A methionine near the end of the target chain gives this site its character: long, flexible and greasy, it sits on a loop beside a proline and close to other oily residues, with a histidine and a glutamate within reach. The target is cytochrome c from a Chitinophagaceae bacterium, and the binder is a nanobody. Everything said here about structure and binding comes from a prediction model; it is a sensible guess, not a laboratory result.

Target sequence: MRFFYSIAISVVMISCNNSSGKQAGNKINPNIDAAGLYSMHCASCHKCDIDFTGPSLKGAADRWKDPELMYEFIRNPISVIQKDSYAAELQKKYKTVMIPSMLSREEIDAVLDYCNNQ

Starting binder sequence: EVQLVESGGGLVQPGGSLRLSCAASGRTSGAKFVGWYRQAPGKGRELVAGIYVRPDRKGYADSVKGRFTISRDNAKNTLYLQMNSLRPEDTAVYYCAFFGAVLVGGQPEFKVYWGQGTLVTVSS

Predicted complex (target, then binder):
């Protein structure tokens, strides 16, 4: 948990972001159709930039105290609602249960990166 | 309203197989996701396998991949879970779940419906 914050800070440091299609530390696979995945799995309940049936997806990763819980939540929201207070607050606030999105971590990263750039 | 009734649970030895069925009735046309969950004693309810209705795509928890197969018979409104190579850690109450849009008081609402569950015991 503590080491993740240190790594994330290092990745955010201004570095050689000029490499074609890559960012230092965390790579987004350019072969993933992130817009298509967003449209298929998320758009019915989420907007990238504003709250809708669910919260906006821009900045979503930063709202999770533990990034591993975010990935688990996207794939298995009911399990996480039962053990994490932030997830339970989301359910209470939006008064619905998110449909599981059985996406890979790489696919989730691509979708969230897509929404962060919208 | 949607009603779900599970069947097919029972006692089985490790390495054995069971097939669970979930009969759905009522207004099922609004389905977005249907799936199997399980809850072991003292644990939270976890997703085992599911089918996204559009597009028709299946997903599995890592702990069951290669051993469990989810399928659906739309003509019978029935969801199945074929469980092979069962292990003691698969012991749980298995629940069918329906996520979808239904009419509540004449208004469309997104709802989750659950069956009453069927017990699977894998005893070594």
């Amino acid at each position: 948990m503590r080491f993740f914050y240190s790594i994330a800070i290092s990745v955010v440091m201004i570095s050689c972001n000029n490499s074609s299609g890559k960012q230092a530390g965390n790579k987004i696979n350019p072969n993933i159709d992130a817009a298509g995945l967003y449209s298929m799995h998320c758009a019915s309940c989420h907007k990238c930039d504003i709250d809708f049936t669910g919260p906006s997806l821009k900045g979503a990763a930063d709202r999770w105290k533990d990034p591993e819980l975010m990935y688990e939540f996207i794939r298995n929201p009911i399990s996480v609602i039962q053990k994490d207070s932030y997830a339970a607050e989301l359910q209470k606030k939006y008064k619905t249960v998110m449909i599981p999105s059985m996406l890979s971590r790489e696919e989730i990263d691509a979708v969230l990166d897509y929404c962060n750039n919208q | 309203e949607v009603q779900l009734v599970e069947s097919g649970g029972g006692l089985v030895q490790p390495g054995g197989s069971l097939r669970l069925s979930c009969a759905a009735s009522g207004r099922t046309s609004g389905a977005k996701f249907v799936g199997w969950y399980r809850q072991a004693p003292g644990k939270g309810r976890e997703l085992v396998a599911g089918i996204y209705v559009r597009p028709d795509r299946k997903g599995y928890a890592d702990s069951v991949k290669g051993r469990f197969t989810i399928s659906r018979d739309n003509a019978k409104n029935t969801l199945y879970l074929q469980m092979n190579s069962l292990r003691p850690e698969d012991t749980a109450v298995y629940y069918c779940a329906f996520f979808g849009a239904v009419l509540v008081g004449g208004q469309p609402e997104f709802k989750v419906y659950w069956g009453q569950g069927t017990l699977v015991t894998v005893s070594s």

Residues are numbered sequentially along each chain, so antibody numbering schemes don't apply. The methionine is the target's Met102, and its neighbours include Ile99, Pro100, His41 and Glu107. The starting design is the first baseline. Each step tests substitutions on the current baseline, which changes only when a variant is predicted to bind better.

## Step 1: position 57

Binder residue Arg57 sits in CDR2. What happens if its long, charged side chain becomes a small, neutral serine, R57S?

Prediction: affinity is essentially unchanged, so the baseline stays. Arg57 hydrogen-bonds to the target's His41, while Ser57 makes no steady contact with the target. Losing that bond at no clear cost suggests that it contributes little in this design.

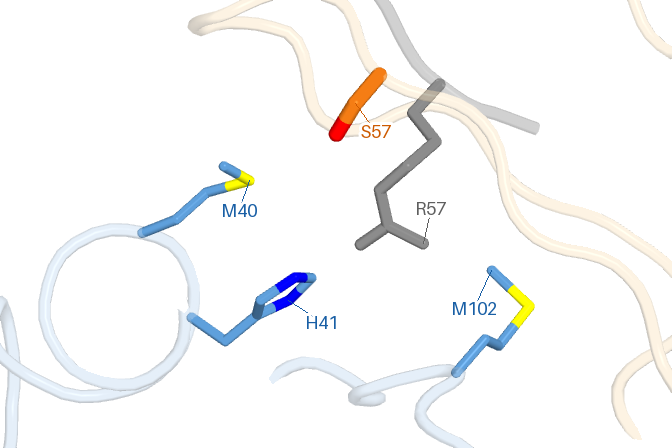
R57S, with the old side chain in gray, the new one in orange and the target's Met40, His41 and Met102 in blue. Here and below, any dashes link polar atoms that lie close in one sampled model; a bond that most other predictions lack is treated as absent in the text.

## Step 2: positions 32 and 57

Lys32 is in CDR1. Can the binder take an oily residue there and a short polar one in CDR2, K32I + R57N?

Prediction: lower affinity, and the baseline is kept. Before the change, Lys32 lies against the target's Ile99 and Arg57 hydrogen-bonds to His41. The model does not place the variant reliably, so its contacts can't explain the drop. Both substitutions remove a positive charge, which may matter, but the pair doesn't show which one is responsible.

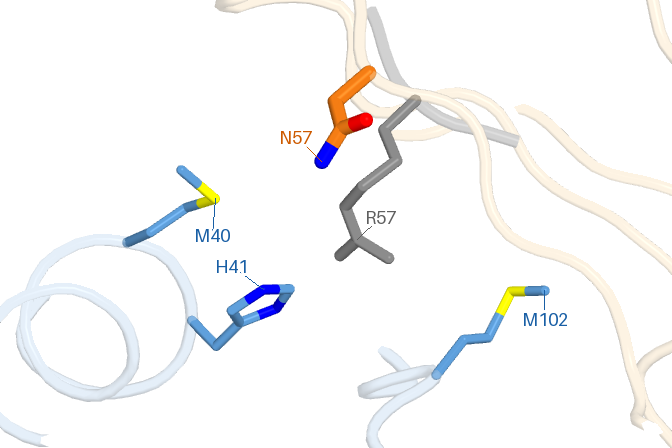
R57N in CDR2, near the target's Met40, His41 and Met102.

## Step 3: positions 52 and 99

Tyr52 is in CDR2 and Phe99 in CDR3. What if one aromatic residue is cut down to valine while the other gains a hydroxyl, Y52V + F99Y?

Prediction: no real change in affinity, so neither substitution is carried forward. Tyr52 packs against Ile99, Pro100 and Met102 and hydrogen-bonds to the backbone of that loop; Val52 makes only marginal contact. Tyr99 keeps Phe99's contacts with Val97, Ile99 and Pro100 and adds Ile78 and Met98, while Arg57 gains a salt bridge with Glu107. The gains may offset the losses, though the pair can't prove it.

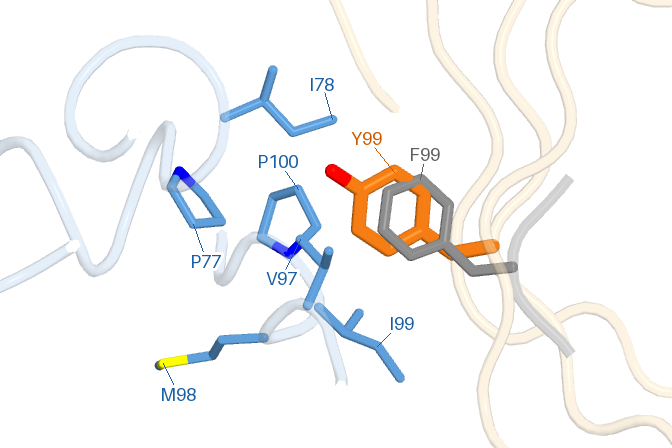
F99Y in CDR3, near the target's Pro77, Ile78, Val97, Met98, Ile99 and Pro100.

## Step 4: position 112

Val112 lies late in CDR3. Does one extra carbon help here, V112I?

Prediction: affinity stays about where it was, and so does the baseline. Val112 only grazes the target's Val97, whereas Ile112 packs against it properly. The larger side chain fills more space, but this contact probably lies too far out on the edge to count for much.

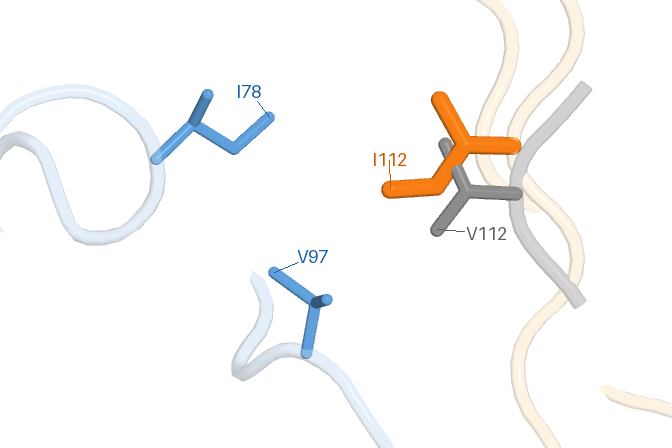
V112I, near the target's Ile78 and Val97.

## Step 5: positions 99 and 110

Both residues are CDR3 phenylalanines. Does the loop still work if one loses its side chain and the other its aromatic ring, F99G + F110L?

Prediction: affinity is lower, and the baseline stands. Phe99 packs on Val97, Ile99 and Pro100, and Phe110 on Ile99. No dependable placement emerges for the variant, so there are no new contacts to compare. Glycine offers no side chain to cover the oily surface, a plausible reason for the loss, but the leucine's share remains unknown.

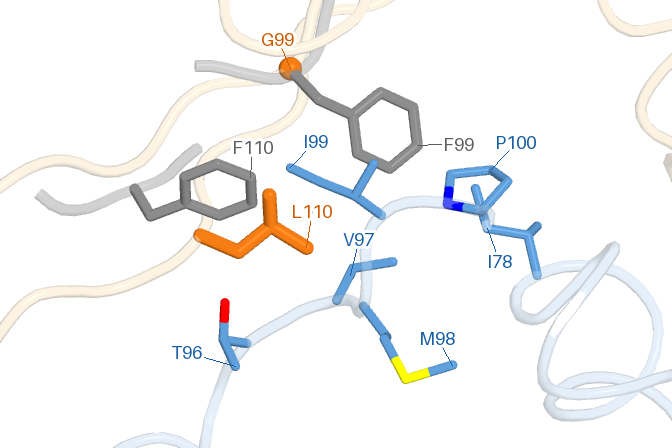
F110L and F99G, laid onto the earlier design's pose, near the target's Ile78, Thr96, Val97, Met98, Ile99 and Pro100.

## Step 6: positions 52 and 107

Here valine is tried again in CDR2, this time with a new positive charge in CDR3. What does Y52V + Q107R do?

Prediction: affinity is higher, and this variant becomes the new baseline. Val52 gives up Tyr52's hydrogen bonds and most of its packing, keeping Met102. Arg57 turns from His41 to the Met102 loop, where it hydrogen-bonds to the backbone of Met102 and packs on Met102 and Leu103. The smaller valine may make room for that move. Position 107 has no steady target contact before or after, and the two substitutions can't be credited separately.

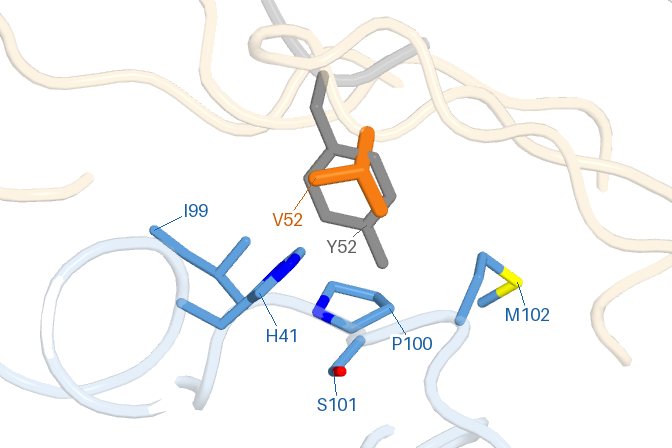
Y52V in CDR2, near the target's His41, Ile99, Pro100, Ser101 and Met102.

## Step 7: position 52

The baseline now has valine at 52. Is the slightly larger isoleucine better, V52I?

Prediction: this substitution gives lower affinity and is dropped. Val52 packs on Met102, but Ile52 only brushes His41. Arg57 loses its contacts with Met102 and Leu103, while Leu47 picks up Pro100 and Met102. The extra bulk probably disturbs the arrangement around Arg57, and the leucine's new contacts don't appear to make up for it.

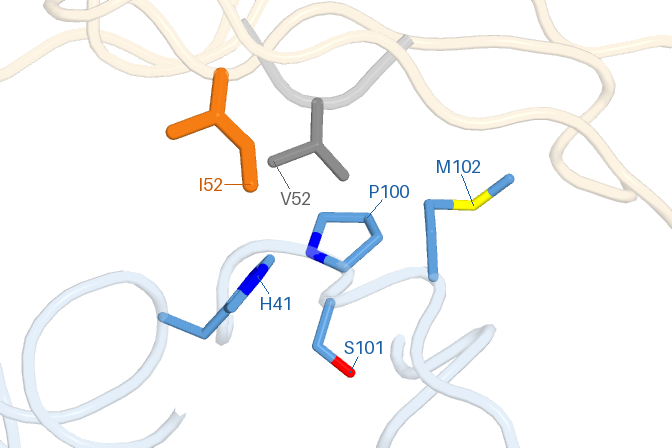
V52I, near the target's His41, Pro100, Ser101 and Met102.

## Step 8: position 99

Can a smaller, more polar ring stand in for phenylalanine in CDR3, F99H?

Prediction: about equal affinity, so the baseline remains. Phe99 touches Ile78, Val97, Ile99 and Pro100; His99 keeps only Pro100. Those lost contacts would suggest a penalty, and the remaining ones don't explain why none is predicted. Histidine is still aromatic, which may be part of the answer.

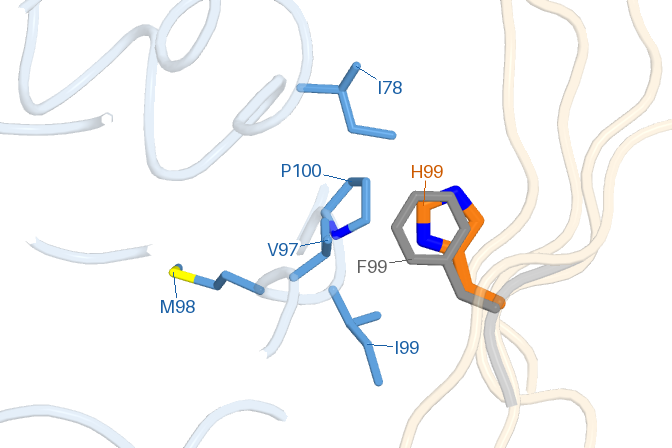
F99H, near the target's Ile78, Val97, Met98, Ile99 and Pro100.

## Step 9: positions 33 and 57

Phe33 is in CDR1. What if both it and Arg57 become leucine, F33L + R57L?

Prediction: affinity is much lower, and the baseline is unchanged. Phe33 packs on Ile99, Pro100 and Met102. Arg57 now bonds to the backbone of Met102, packs on Met102 and Leu103, and forms a salt bridge with Glu107. The variant has no trustworthy placement. Leucine carries no charge to pair with Glu107, a likely part of the loss, but the effect of F33L is not separated.

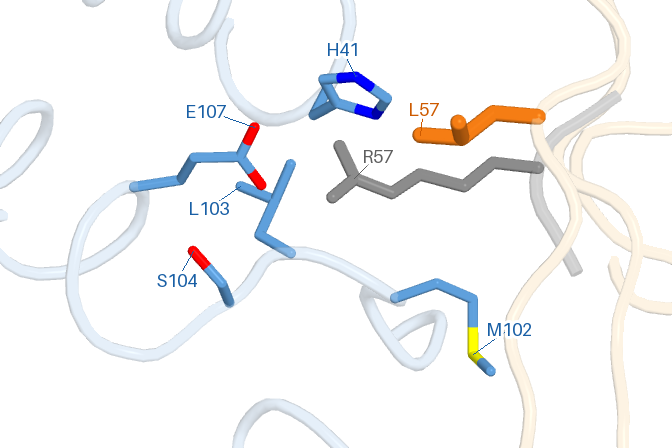
R57L, near the target's His41, Met102, Leu103, Ser104 and Glu107.

## Step 10: positions 55 and 57

Methionine is long and flexible, like arginine, but uncharged. How do two of them fare in CDR2, P55M + R57M?

Prediction: the pair lowers affinity, so the baseline holds. Met55 keeps Pro55's contact with the target's Met40 and adds His41. Met57 reaches His41 and Met102 but has neither the salt bridge with Glu107 nor the hydrogen bond to the Met102 backbone. Oily contact alone probably doesn't replace those polar ones, although the two substitutions were made together.

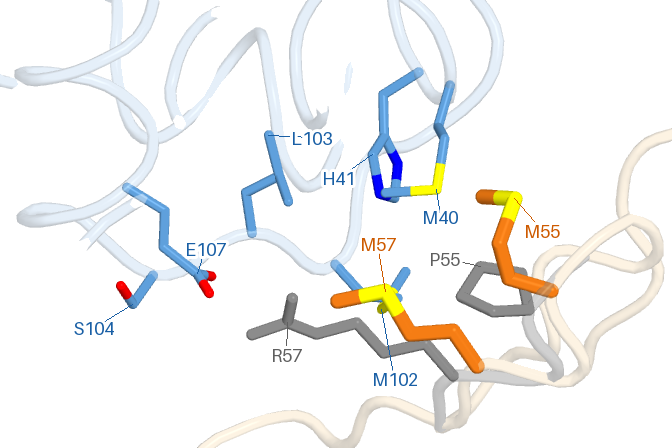
R57M and P55M, near the target's Met40, His41, Met102, Leu103, Ser104 and Glu107.

## Step 11: positions 52 and 99

What happens when isoleucine at 52 is combined with glycine at 99, V52I + F99G?

Prediction: much lower affinity, with the baseline retained. In that baseline, Val52 packs on Met102, and Phe99 covers Ile78, Val97, Ile99 and Pro100. The variant's position is too uncertain to read contacts from. V52I is already unfavorable by itself, and removing the whole Phe99 side chain likely exposes more of the oily patch.

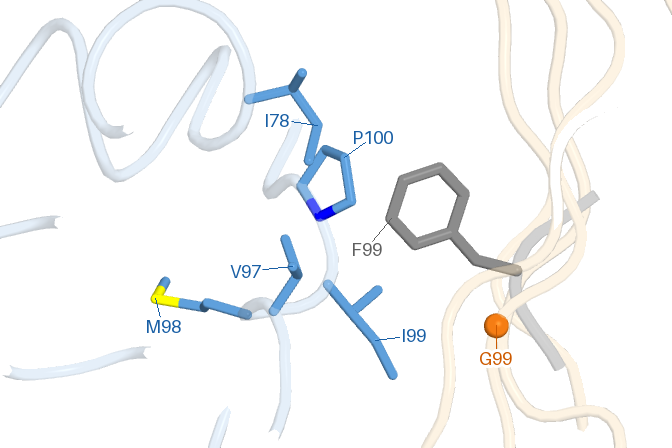
F99G, near the target's Ile78, Val97, Met98, Ile99 and Pro100.

## Step 12: position 110

Does CDR3 need a large aromatic residue at 110, or will a small oily one do, F110V?

Prediction: affinity is much higher, and F110V joins the baseline. Phe110 packs on Cys45 and Ile99. Val110 keeps Ile99, adds Val97, and its backbone hydrogen-bonds to Thr96. Nearby, Pro108 packs on Phe52 and its backbone hydrogen-bonds to Thr53. Arg57 loses Leu103 and Phe99 loses Val97. The smaller side chain probably lets the loop settle closer to the target.

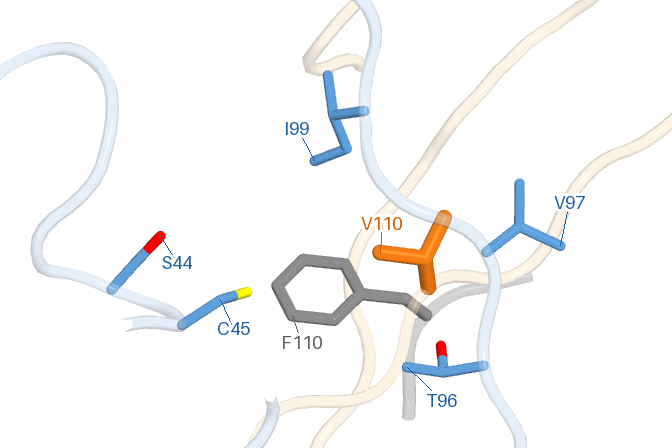
F110V, near the target's Ser44, Cys45, Thr96, Val97 and Ile99.

## Step 13: positions 58 and 108

Lys58 is in CDR2 and Pro108 in CDR3. Can the first turn oily and the second aromatic, K58V + P108Y?

Prediction: affinity hardly moves, and the baseline stays put. Residue 58 makes only slight contact with Met102 either way. Tyr108 packs on Ser44 in place of Pro108's packing on Phe52 and backbone hydrogen bond to Thr53. One set of contacts may simply balance the other.

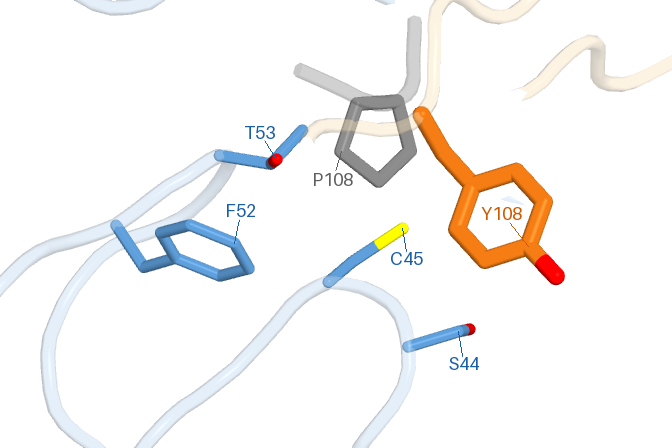
P108Y, near the target's Ser44, Cys45, Phe52 and Thr53.

## Step 14: position 58

What if Lys58 becomes a small polar residue instead, K58T?

Prediction: there is no meaningful change in affinity, and the baseline is kept. Lysine and threonine both have only a glancing contact with Met102. With so little at stake, the charge at this position probably does little for binding.

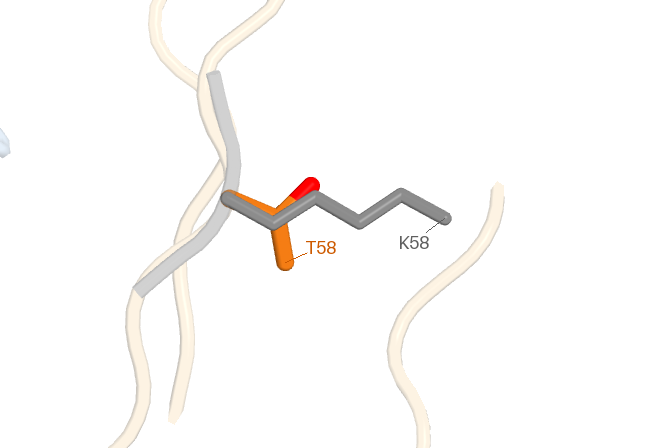
K58T, with no target residue close enough to be drawn.

## Step 15: positions 33 and 57

Can histidine serve at 57 if leucine replaces the CDR1 phenylalanine, F33L + R57H?

Prediction: a much lower affinity, and no change of baseline. Phe33 packs on Pro100 and Met102, but Leu33 packs on Ile99. His57 rests on Met40, leaving behind Arg57's salt bridge with Glu107 and its contacts with Met102. Val52 loses Met102 too, though Leu47 gains it along with Pro100. Histidine is shorter and less reliably charged, which may explain part of the loss; F33L may account for the rest.

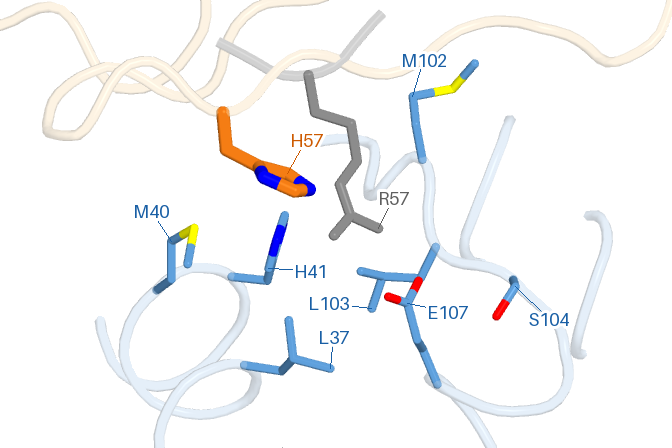
R57H, near the target's Leu37, Met40, His41, Met102, Leu103, Ser104 and Glu107.

## Step 16: positions 33 and 99

What if two aromatic residues become a charged one and a small polar one, F33R + F99S?

Prediction: affinity is much lower, leaving the baseline as it was. Phe33 packs on Pro100 and Met102, Phe99 on Ile78, Ile99 and Pro100. The model finds no placement for the variant that can be relied on. Charge and small size both suit an oily surface poorly, a reasonable explanation, but the pair doesn't divide the blame.

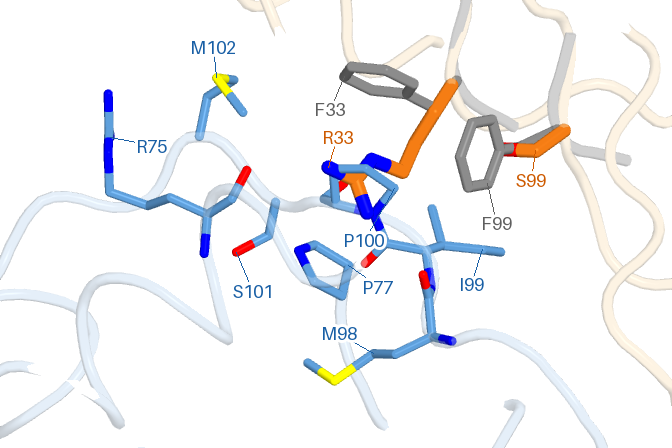
F33R and F99S, laid onto the earlier design's pose, near the target's Arg75, Pro77, Met98, Ile99, Pro100, Ser101 and Met102.

## Step 17: positions 100 and 101

Gly100 and Ala101 are small CDR3 neighbours without steady target contacts. Is there something to gain from larger side chains, G100V + A101Q?

Prediction: higher affinity, so both substitutions enter the baseline. Gln101 hydrogen-bonds to the target's Ser44, a natural match of polar groups. Val100 still has no steady contact, while Phe99 exchanges Ile99 for Val97. The new hydrogen bond is a likely contributor, but valine could also help, for instance by stiffening the loop.

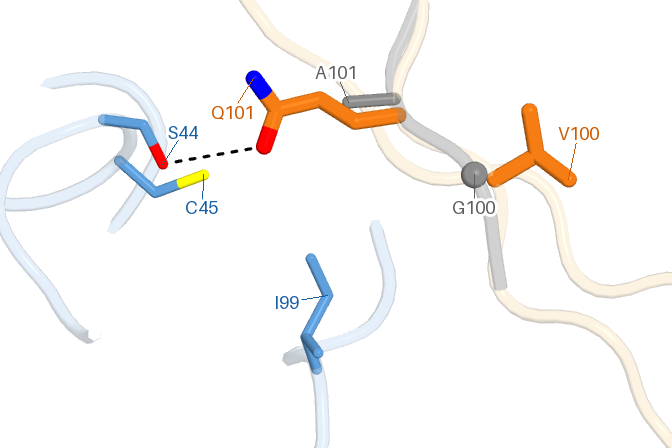
A101Q and G100V, near the target's Ser44, Cys45 and Ile99.

## Step 18: position 57

Arg57 is now tested alone against a large aromatic residue. What does R57Y do?

Prediction: affinity falls to a much lower level, and the baseline remains. Tyr57 still packs on Met102, but the salt bridge with Glu107 and the hydrogen bond to the Met102 backbone are gone. Val52 also loses Ser101, and Pro55 loses His41. Tyrosine carries no positive charge to offer Glu107, which probably explains much of the drop.

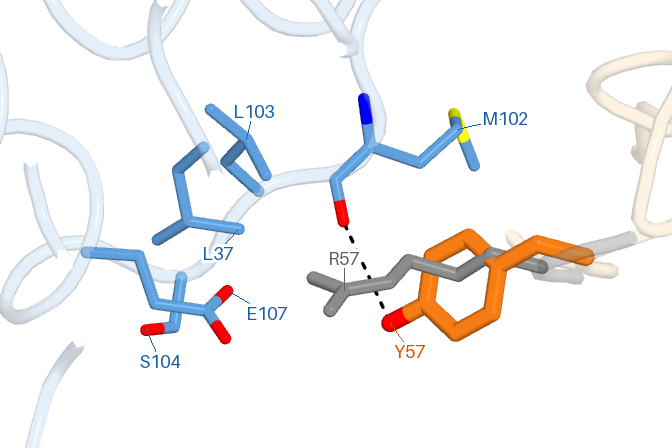
R57Y, near the target's Leu37, Met102, Leu103, Ser104 and Glu107.

## The best design

The baseline after step 17 is the best design overall. It carries Y52V, G100V, A101Q, Q107R and F110V, and its predicted affinity is much higher than that of the starting design.

Final binder sequence: EVQLVESGGGLVQPGGSLRLSCAASGRTSGAKFVGWYRQAPGKGRELVAGIVVRPDRKGYADSVKGRFTISRDNAKNTLYLQMNSLRPEDTAVYYCAFFVQVLVGGRPEVKVYWGQGTLVTVSS

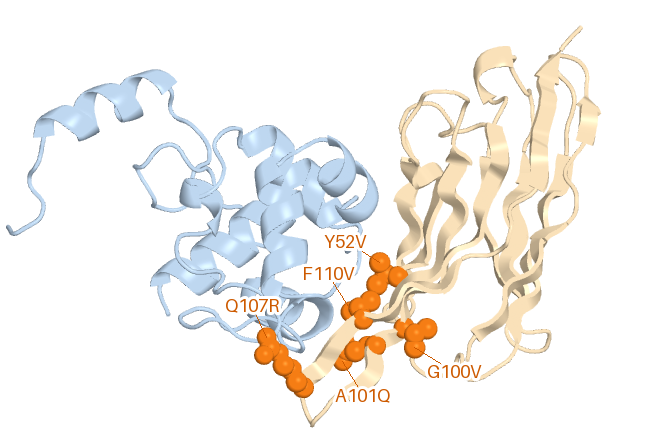
The whole final complex, with the target in pale blue, the binder in pale orange and the side chains that differ from the start as orange spheres.

## What this target wants from a binder

The predictions favor a positive, long-reaching side chain at binder position 57, where arginine pairs with Glu107 and holds the backbone of Met102. This depends on context: serine costs nothing in the starting design, where Arg57 only bonds to His41. Once Arg57 has moved to the Met102 loop, tyrosine alone is very costly, and leucine, methionine and histidine all appear in pairs that lose affinity.

Position 52 favors a small, oily residue beside Met102. Valine is part of an improved pair, and isoleucine is worse when tested against it.

Around Ile78, Val97, Ile99 and Pro100, the predictions favor an aromatic residue at 99. Histidine is tolerated, as is tyrosine when paired with Y52V, while glycine and serine occur only in losing pairs. Phenylalanine at 33 also looks worth keeping against Pro100 and Met102, though it was never changed alone.

At 110, a compact valine is strongly favored over phenylalanine. It sits against Ile99 while its backbone bonds to Thr96. Nearby, glutamine at 101 offers a polar partner for Ser44, with its benefit still tied to G100V. Positions 58 and 112 appear forgiving, so they offer little leverage.

What to avoid, on these predictions, is giving up the positive charge facing Glu107, adding bulk at 52, or stripping the aromatic cover from the oily loop.